Nanobody side chains at a mixed surface of the RelE toxin

The site on RelE, a bacterial addiction module toxin, poses a problem of mixed chemistry. Nonpolar side chains lie among charged and polar loops, so a binder has to cover greasy surface without leaving nearby polar groups buried and unpaired. All structures and outcomes described here came from model predictions, and none from experiment.

The target sequence was: MTLWVVNITKTAAKELEKLPKEIREISAQLRIDLKSEGPIPKGWIVKMLKGEQNMYSVRLKREYRLIYQVQQPNIIIIRIAHRKDVYRNVY

The starting nanobody was: QVQLVETGGGLVQPGGSLRLSCTASGFTFSLKFMTWYRQAPGKQRELVAVISNNGDRTNYTDSVRGRFTISRDNTKNMVYLQMNSLKPEDTAVYYCNVIGSNSWGQGTQVTVSS

Predicted complex (target, then binder):
Amino acid sequence: MTLWVVNITKTAAKELEKLPKEIREISAQLRIDLKSEGPIPKGWIVKMLKGEQNMYSVRLKREYRLIYQVQQPNIIIIRIAHRKDVYRNVY
Amino acid sequence: QVQLVETGGGLVQPGGSLRLSCTASGFTFSLKFMTWYRQAPGKQRELVAVISNNGDRTNYTDSVRGRFTISRDNTKNMVYLQMNSLKPEDTAVYYCNVIGSNSWGQGTQVTVSS
């Protein structure tokens, strides 16, 4: 059993507070699954982002995305926003 | 300490195949998610594929999905990348690593050229 440590940046925490309740609840389930299964959790649509920063994007319903960076055992959530906005300042 | 040795690169024609191997030591290999990266000349190193510690989950960057397959053998401390339908755009030095680590091996050169 591999243990993962999931944290969130101040930026992403502020973004989370502004999201619709449904999206906040889905993101909470994702964080549970990241902790138990790691950065490619079953049942989620995970995209590996370009670059060497080891970043991943997860689809939260059609319109929202959550971005995290991985350095085992750590997963750091850096953005959670509408897909039109979430990739600004990530690359 | 951590050692990563990549092999299996070479010169191949477009449409060809290569299988890369990575031998890992200096850590508990079976507990780690493993990755392949590549770096083309003048470009940033980019993530290509990831595999879970027991091999049951994989993911790929979009440009290689359906053409490349990552696998591992925990009894031999090895990770592999089967590369099919190779394109000139796949030309790069390929590196394996522990997910998120910045400790790199020498890499292995893959050149896809007619």
């Amino acid at each position: 059993m591999t243990l993962w440590v999931v944290n969130i940046t101040k930026t992403a925490a502020k973004e989370l507070e502004k999201l619709p309740k449904e999206i906040r609840e889905i993101s909470a389930q994702l964080r549970i699954d990241l902790k138990s299964e790691g950065p490619i959790p079953k049942g989620w649509i995970v995209k590996m982002l370009k670059g060497e920063q080891n970043m991943y994007s997860v689809r939260l319903k059609r319109e929202y995305r959550l971005i995290y960076q991985v350095q085992q055992p750590n997963i750091i959530i850096i953005r959670i926003a509408h897909r039109k906005d979430v990739y600004r300042n990530v690359y | 300490q951590v050692q990563l040795v990549e092999t299996g690169g070479g010169l191949v024609q477009p449409g060809g195949s290569l299988r890369l191997s990575c031998t890992a030591s200096g850590f508990t290999f079976s507990l780690k998610f493993m990755t392949w990266y590549r770096q083309a000349p003048g470009k940033q190193r980019e993530l290509v594929a990831v595999i879970s510690n027991n091999g049951d989950r994989t993911n790929y960057t979009d440009s290689v999905r359906g053409r490349f397959t990552i696998s591992r053998d925990n009894t031999k401390n090895m990770v592999y990348l089967q590369m099919n339908s190779l394109k000139p755009e796949d030309t790069a030095v390929y590196y394996c690593n522990v997910i998120g680590s910045n400790s790199w091996g020498q890499g292995t050169q893959v050149t896809v050229s007619s």

Numbering runs sequentially along each chain, with no antibody scheme. Each candidate was made from, and compared with, the best design at that point, called the template. All mutations were in the binder, and target residues are marked as RelE's.

The substitutions Phe33 to Leu and Ile99 to Met sharply reduced predicted affinity. Leu33, in CDR1, still lay against RelE Trp4, Pro39 and Ile40, while Met99, in CDR3, exchanged RelE Gln72 for Tyr56. The binder's Arg57 lost its salt bridge to RelE Glu37 and approached the like charge of RelE Lys42. Neither mutation could be blamed separately.

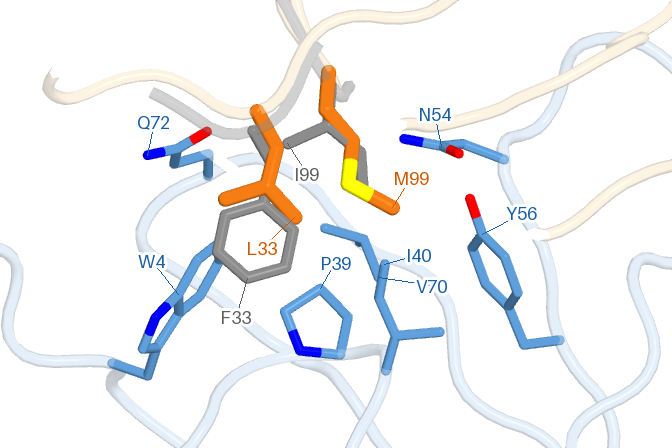
Phe33 to Leu and Ile99 to Met, with old side chains gray, new ones orange, and RelE residues including Trp4, Pro39 and Val70 blue. The close-ups each come from a single predicted structure, whose polar contacts are dashed; the text follows the consensus of the predictions, so the two can differ.

The variant combining Leu31 to Asn with Phe33 to Trp showed better predicted binding. Trp33 kept the phenylalanine's partners and added RelE Gly38, while position 31 gained a backbone hydrogen bond to RelE Thr2. The broader ring plausibly covered the nonpolar patch better, although the credit belonged to the pair. This candidate became the template.

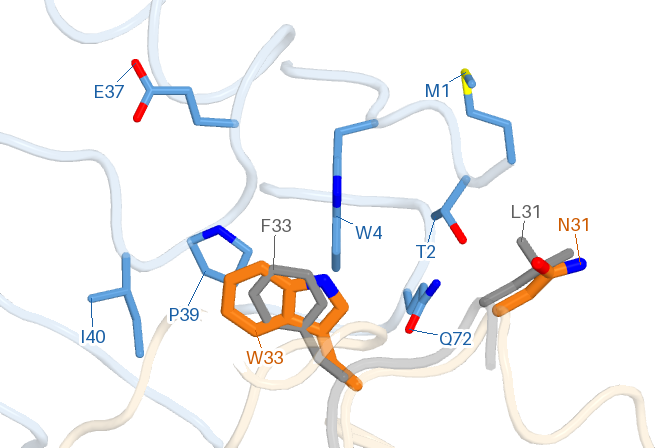
Leu31 to Asn and Phe33 to Trp beside RelE Thr2, Trp4, Pro39 and Ile40.

As a result of Arg57 to Met and Asn59 to Trp, both in CDR2, predicted affinity fell steeply. No reliable pose emerged. Arg57 had paired with RelE Glu37, and Asn59 had hydrogen-bonded to the backbone of RelE Val46. Lost polar bonds or the tryptophan's bulk could have been responsible.

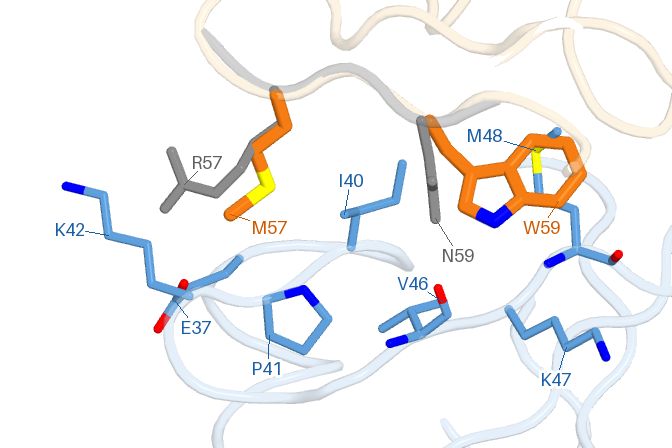
Arg57 to Met and Asn59 to Trp, overlaid on the earlier pose near RelE Glu37, Val46 and Met48.

Arg57 to Lys with Gly100 to Pro was modelled as probably a much worse binder. Despite keeping the charge, Lys57 replaced the arginine's bonds to RelE Glu37 and the Ile40 backbone with one to the RelE Ser36 backbone. Pro100 gained contact with RelE Asn54, Gln71 and Gln72, but may have constrained CDR3.

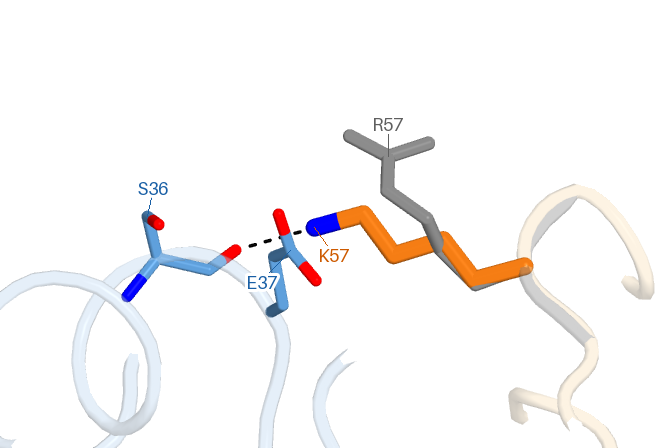
Arg57 to Lys near RelE Ser36 and Glu37, with the old binder overlaid on the new pose.

The bottom line on Val50 to Ile with Gly100 to Ser was poorer predicted binding. Ile50, in CDR2, touched RelE Ile40 and Met48 just as valine had, and Ser100 settled against RelE Gln72. These contacts did not explain the loss.

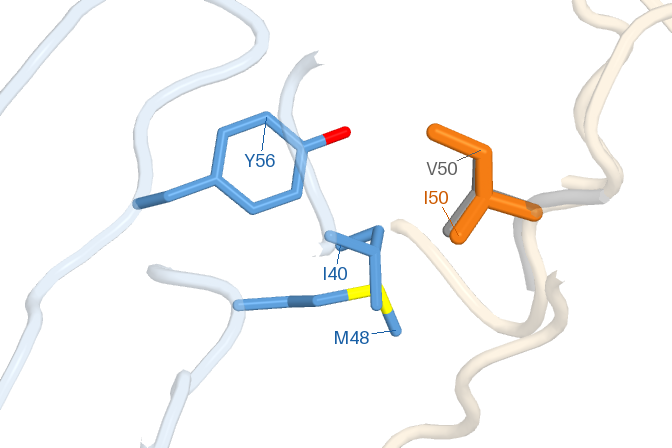
Val50 to Ile beside RelE Ile40, Met48 and Tyr56.

The Val98 to His substitution greatly reduced predicted affinity. Neither side chain at this CDR3 position held a steady contact with the target. The binder's framework Leu47 lost contact with RelE Tyr56, which hinted at an indirect effect but left the size of the drop unexplained.

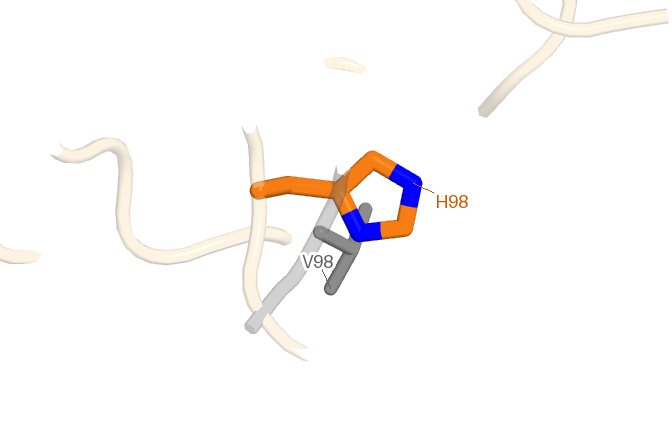
Val98 to His, with no RelE residue near enough to be drawn.

The Trp33 to Thr variant showed far poorer predicted binding. It could not be placed on the target with confidence. A small polar side chain presumably could not replace the indole's coverage of RelE Trp4, Gly38, Pro39 and Ile40.

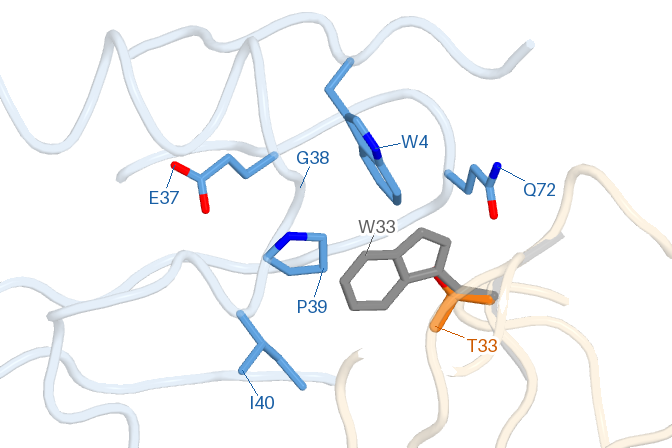
Trp33 to Thr, overlaid on the earlier pose near RelE Trp4, Pro39 and Ile40.

As a result of Trp33 to Leu, computed affinity decreased sharply. Leucine retained RelE Trp4, Pro39 and the backbone bond to Gln72, but no longer reached Gly38 or Ile40. Hydrophobicity alone seemed insufficient, and the patch apparently needed a broad ring.

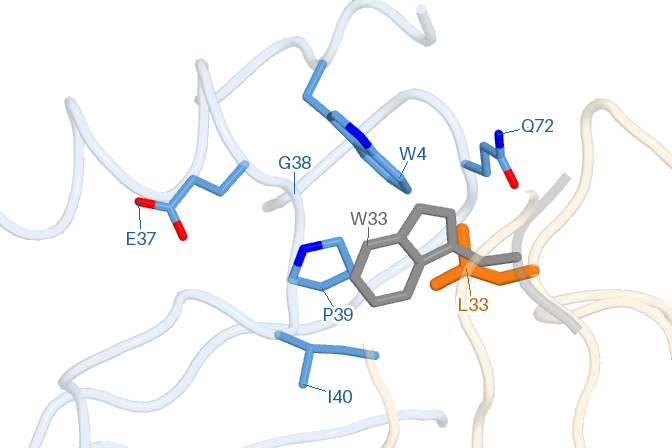
Trp33 to Leu beside RelE Trp4, Gly38, Pro39 and Ile40.

Gly100 to Glu was predicted to give a much weaker binder. Glycine had only grazed the target, whereas glutamate pressed against RelE Gln71 and Gln72 and bonded to the latter's backbone. The pose shifted, separating binder Trp33 from RelE Ile40 and binder Leu47 from RelE Met48. The new contacts probably came at the expense of better ones.

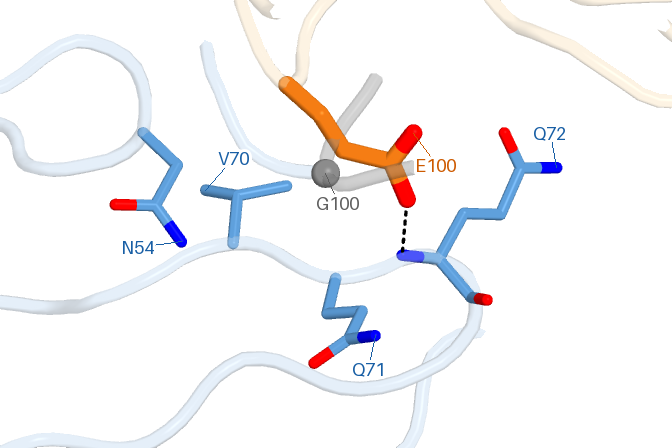
Gly100 to Glu beside RelE Asn54, Val70, Gln71 and Gln72.

For Lys32 to Ala with Val98 to His, the bottom line was improved predicted binding. His98 now lay against RelE Gln72 and hydrogen-bonded to it. Backbone-to-backbone bonds also formed from binder Ile99 to RelE Gln72 and from binder Arg45 to RelE Glu52. Position 32, in CDR1, hardly met the target before or after. Since His98 alone had fared badly, removing the long, charged lysine may have let the histidine settle. Both mutations entered the template.

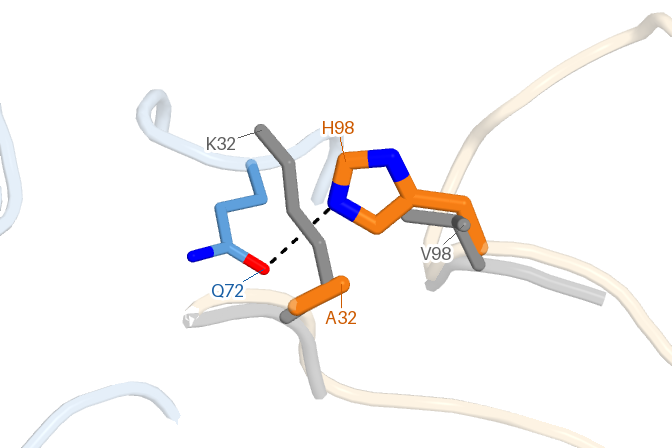
Lys32 to Ala and Val98 to His near RelE Gln72.

The Arg57 to Tyr substitution reduced predicted affinity. In this template, arginine bonded to the RelE Ile40 backbone and rested on Lys42. Tyrosine kept both and added hydrogen bonds to RelE Glu37 and the Lys42 backbone. However, the pose moved, and binder Trp33 lost RelE Ile40. Accommodating the rigid ring may have cost more than its bonds returned.

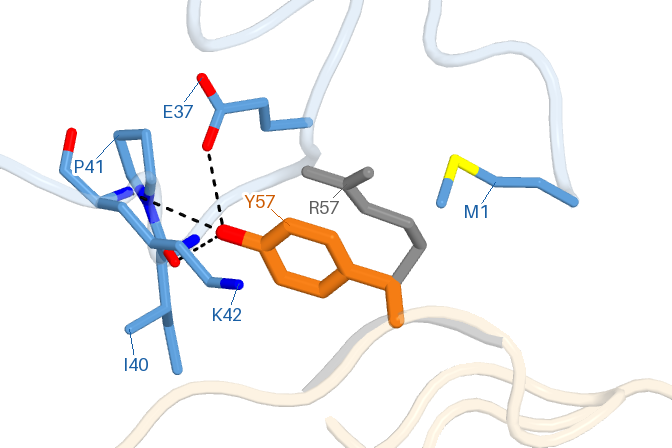
Arg57 to Tyr near RelE Glu37, Ile40 and Lys42, with the old binder overlaid on the new pose.

The variant with Trp33 to Asn and Ile99 to Asp showed much poorer predicted binding. No dependable pose was found. Polar groups replaced both the ring on RelE Pro39 and the hydrocarbon on RelE Val70, and either would likely be costly to bury.

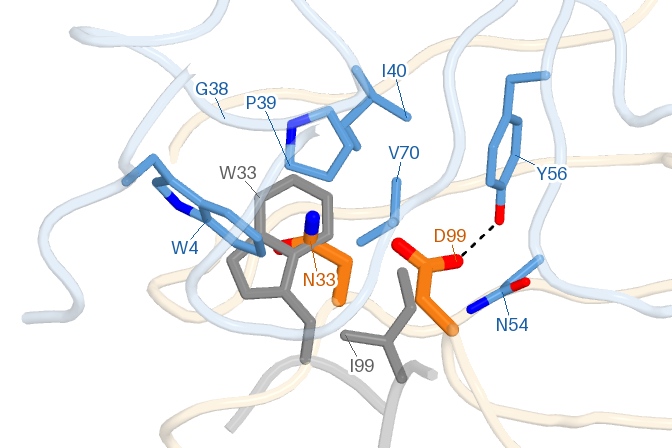
Trp33 to Asn and Ile99 to Asp near RelE Trp4, Pro39 and Val70.

As a result of Trp33 to Phe and His98 to Val, predicted affinity decreased. Restoring these starting residues gave up the contact with RelE Gly38 and the histidine's bond to RelE Gln72, and the framework loosened around RelE Glu52. The two mutations' shares could not be separated.

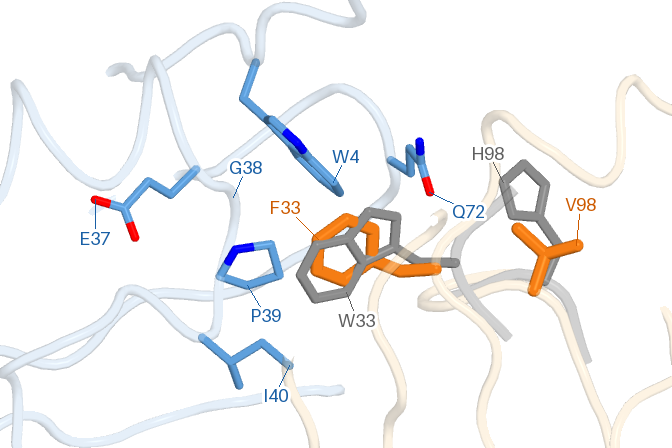
Trp33 to Phe and His98 to Val near RelE Gly38, Pro39 and Gln72.

Val50 to Phe with Asn53 to Ala was modelled as probably a far worse binder. Its placement on the target was uncertain. Val50 had sat against RelE Ile40, while Asn53 had no steady partner. Crowding by the phenyl ring was a plausible cause, though the alanine might have altered CDR2.

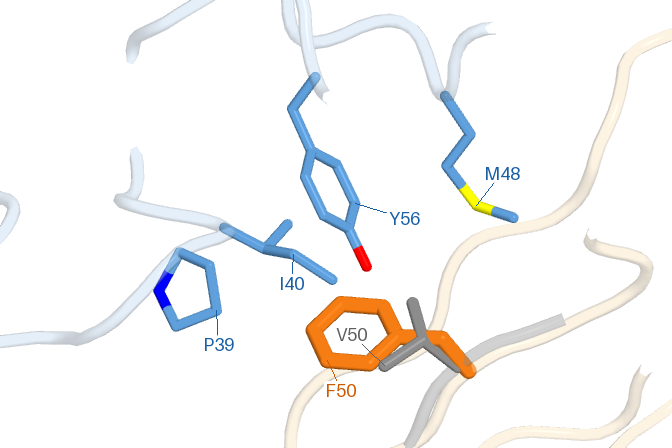
Val50 to Phe, overlaid on the earlier pose near RelE Ile40, Met48 and Tyr56.

The verdict on Ile99 to Asn was poorer predicted binding. Asparagine kept the backbone bond to RelE Gln72 and added a hydrogen bond to RelE Asn54, but gave up packing against RelE Val70 and Gln72. The branched hydrocarbon appeared to be worth more than the extra bond.

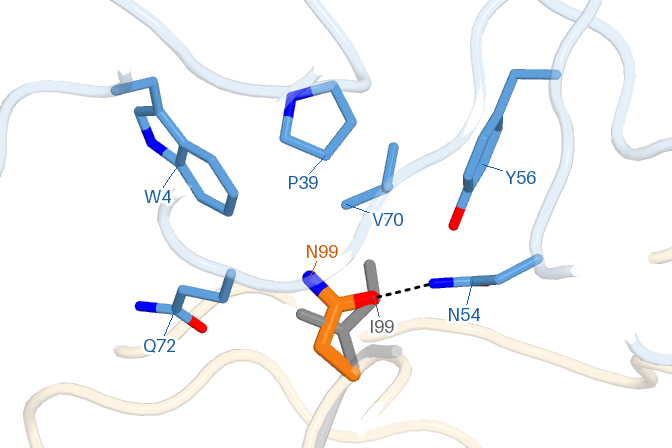
Ile99 to Asn beside RelE Asn54, Val70 and Gln72.

The Gly100 to Trp substitution greatly reduced computed affinity. The indole found RelE Gln71, but binder His98 stopped packing against RelE Gln72. As with glutamate, a side chain here seemed to disturb more useful contacts.

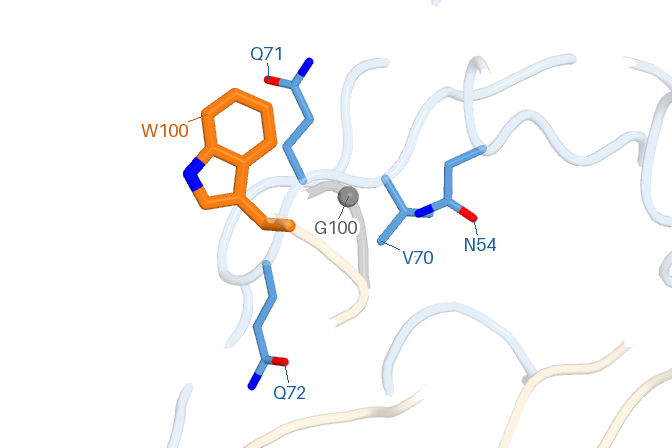
Gly100 to Trp beside RelE Asn54, Gln71 and Gln72.

The variant pairing Trp33 to Leu with Asn59 to Arg showed far poorer predicted binding. It yielded no credible pose. Leu33 had already been costly alone, so little could be concluded about putting a charge beside RelE Ile40 and Met48.

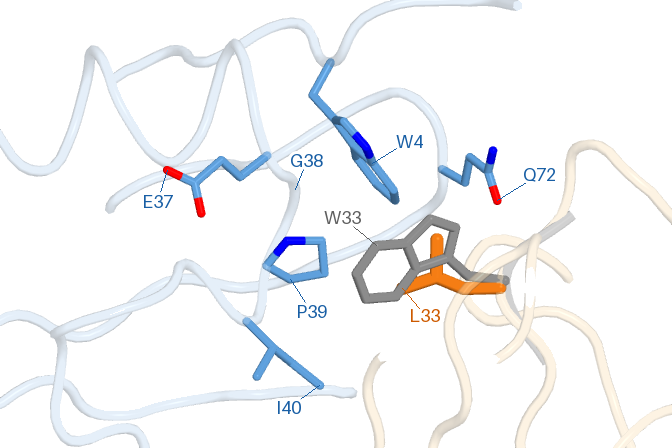
Trp33 to Leu, overlaid on the earlier pose near RelE Trp4, Pro39 and Ile40.

As a result of Ile99 to His and Gly100 to Leu, predicted affinity dropped steeply. Both new side chains touched RelE Gln72, yet position 99 lost its backbone bond to that residue and binder His98 lost its hold on it altogether. The added bulk probably displaced CDR3.

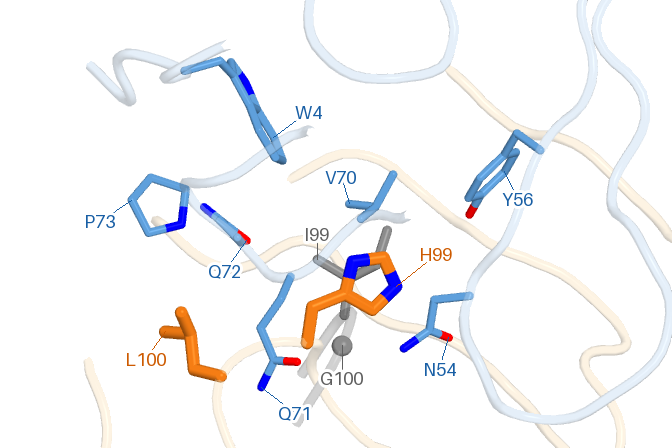
Ile99 to His and Gly100 to Leu near RelE Val70, Gln71 and Gln72.

Asn59 to Leu was modelled as probably a better binder. Leucine gave up the hydrogen bond to the RelE Val46 backbone, but kept RelE Ile40 and Met48 and added packing against Val46 and Tyr56. Binder Val50 also gained RelE Met48 and Tyr56. A hydrocarbon of about the amide's size seemed to suit this nonpolar cluster better, and the mutation was kept.

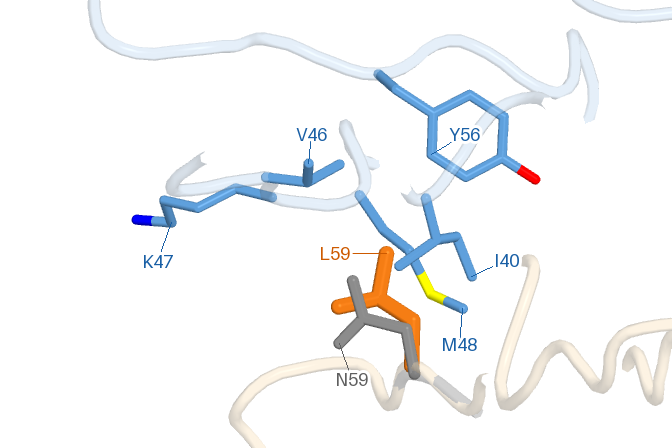
Asn59 to Leu beside RelE Ile40, Val46, Met48 and Tyr56.

That candidate was the best overall, carrying Asn31, Ala32, Trp33, His98 and Leu59. It had a confidently modelled interface and was predicted to bind far better than the starting nanobody.

Its sequence was: QVQLVETGGGLVQPGGSLRLSCTASGFTFSNAWMTWYRQAPGKQRELVAVISNNGDRTLYTDSVRGRFTISRDNTKNMVYLQMNSLKPEDTAVYYCNHIGSNSWGQGTQVTVSS

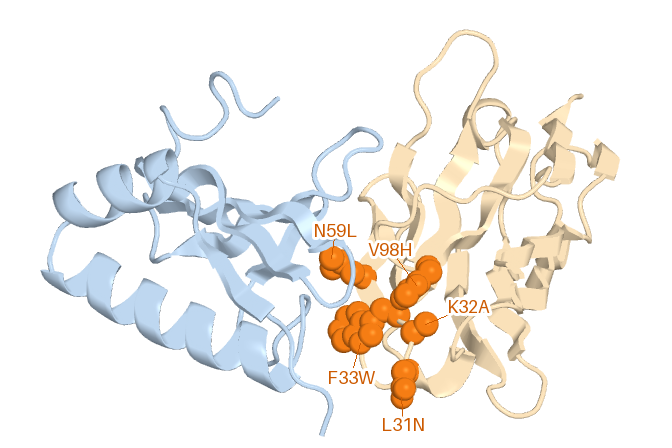
The final complex, with RelE pale blue, the binder pale orange, and side chains that differ from the start as orange spheres.

The predictions favored covering two nonpolar patches. RelE Trp4, Gly38, Pro39 and Ile40 called for a broad aromatic at binder position 33, with tryptophan the best tried. RelE Ile40, Val46, Met48 and Tyr56 suited modest aliphatic side chains, supplied by binder Leu47, Val50 and Leu59. Around RelE Val70 and Gln72, the preferred binder combination was Ile99 with His98, the latter helpful only alongside Ala32. At the edges, binder Arg57 and Arg45 bonded to the backbones of RelE Ile40 and Glu52, and Asn31 made a backbone bond with RelE Gln72.

The predictions argued against smaller residues at binder position 33, polar ones at 99, and replacing Arg57 or Gly100. Enlarging Val50 also fared poorly, though it was only tried in pairs. Extra hydrogen bonds were not favored when they came at the cost of nonpolar packing.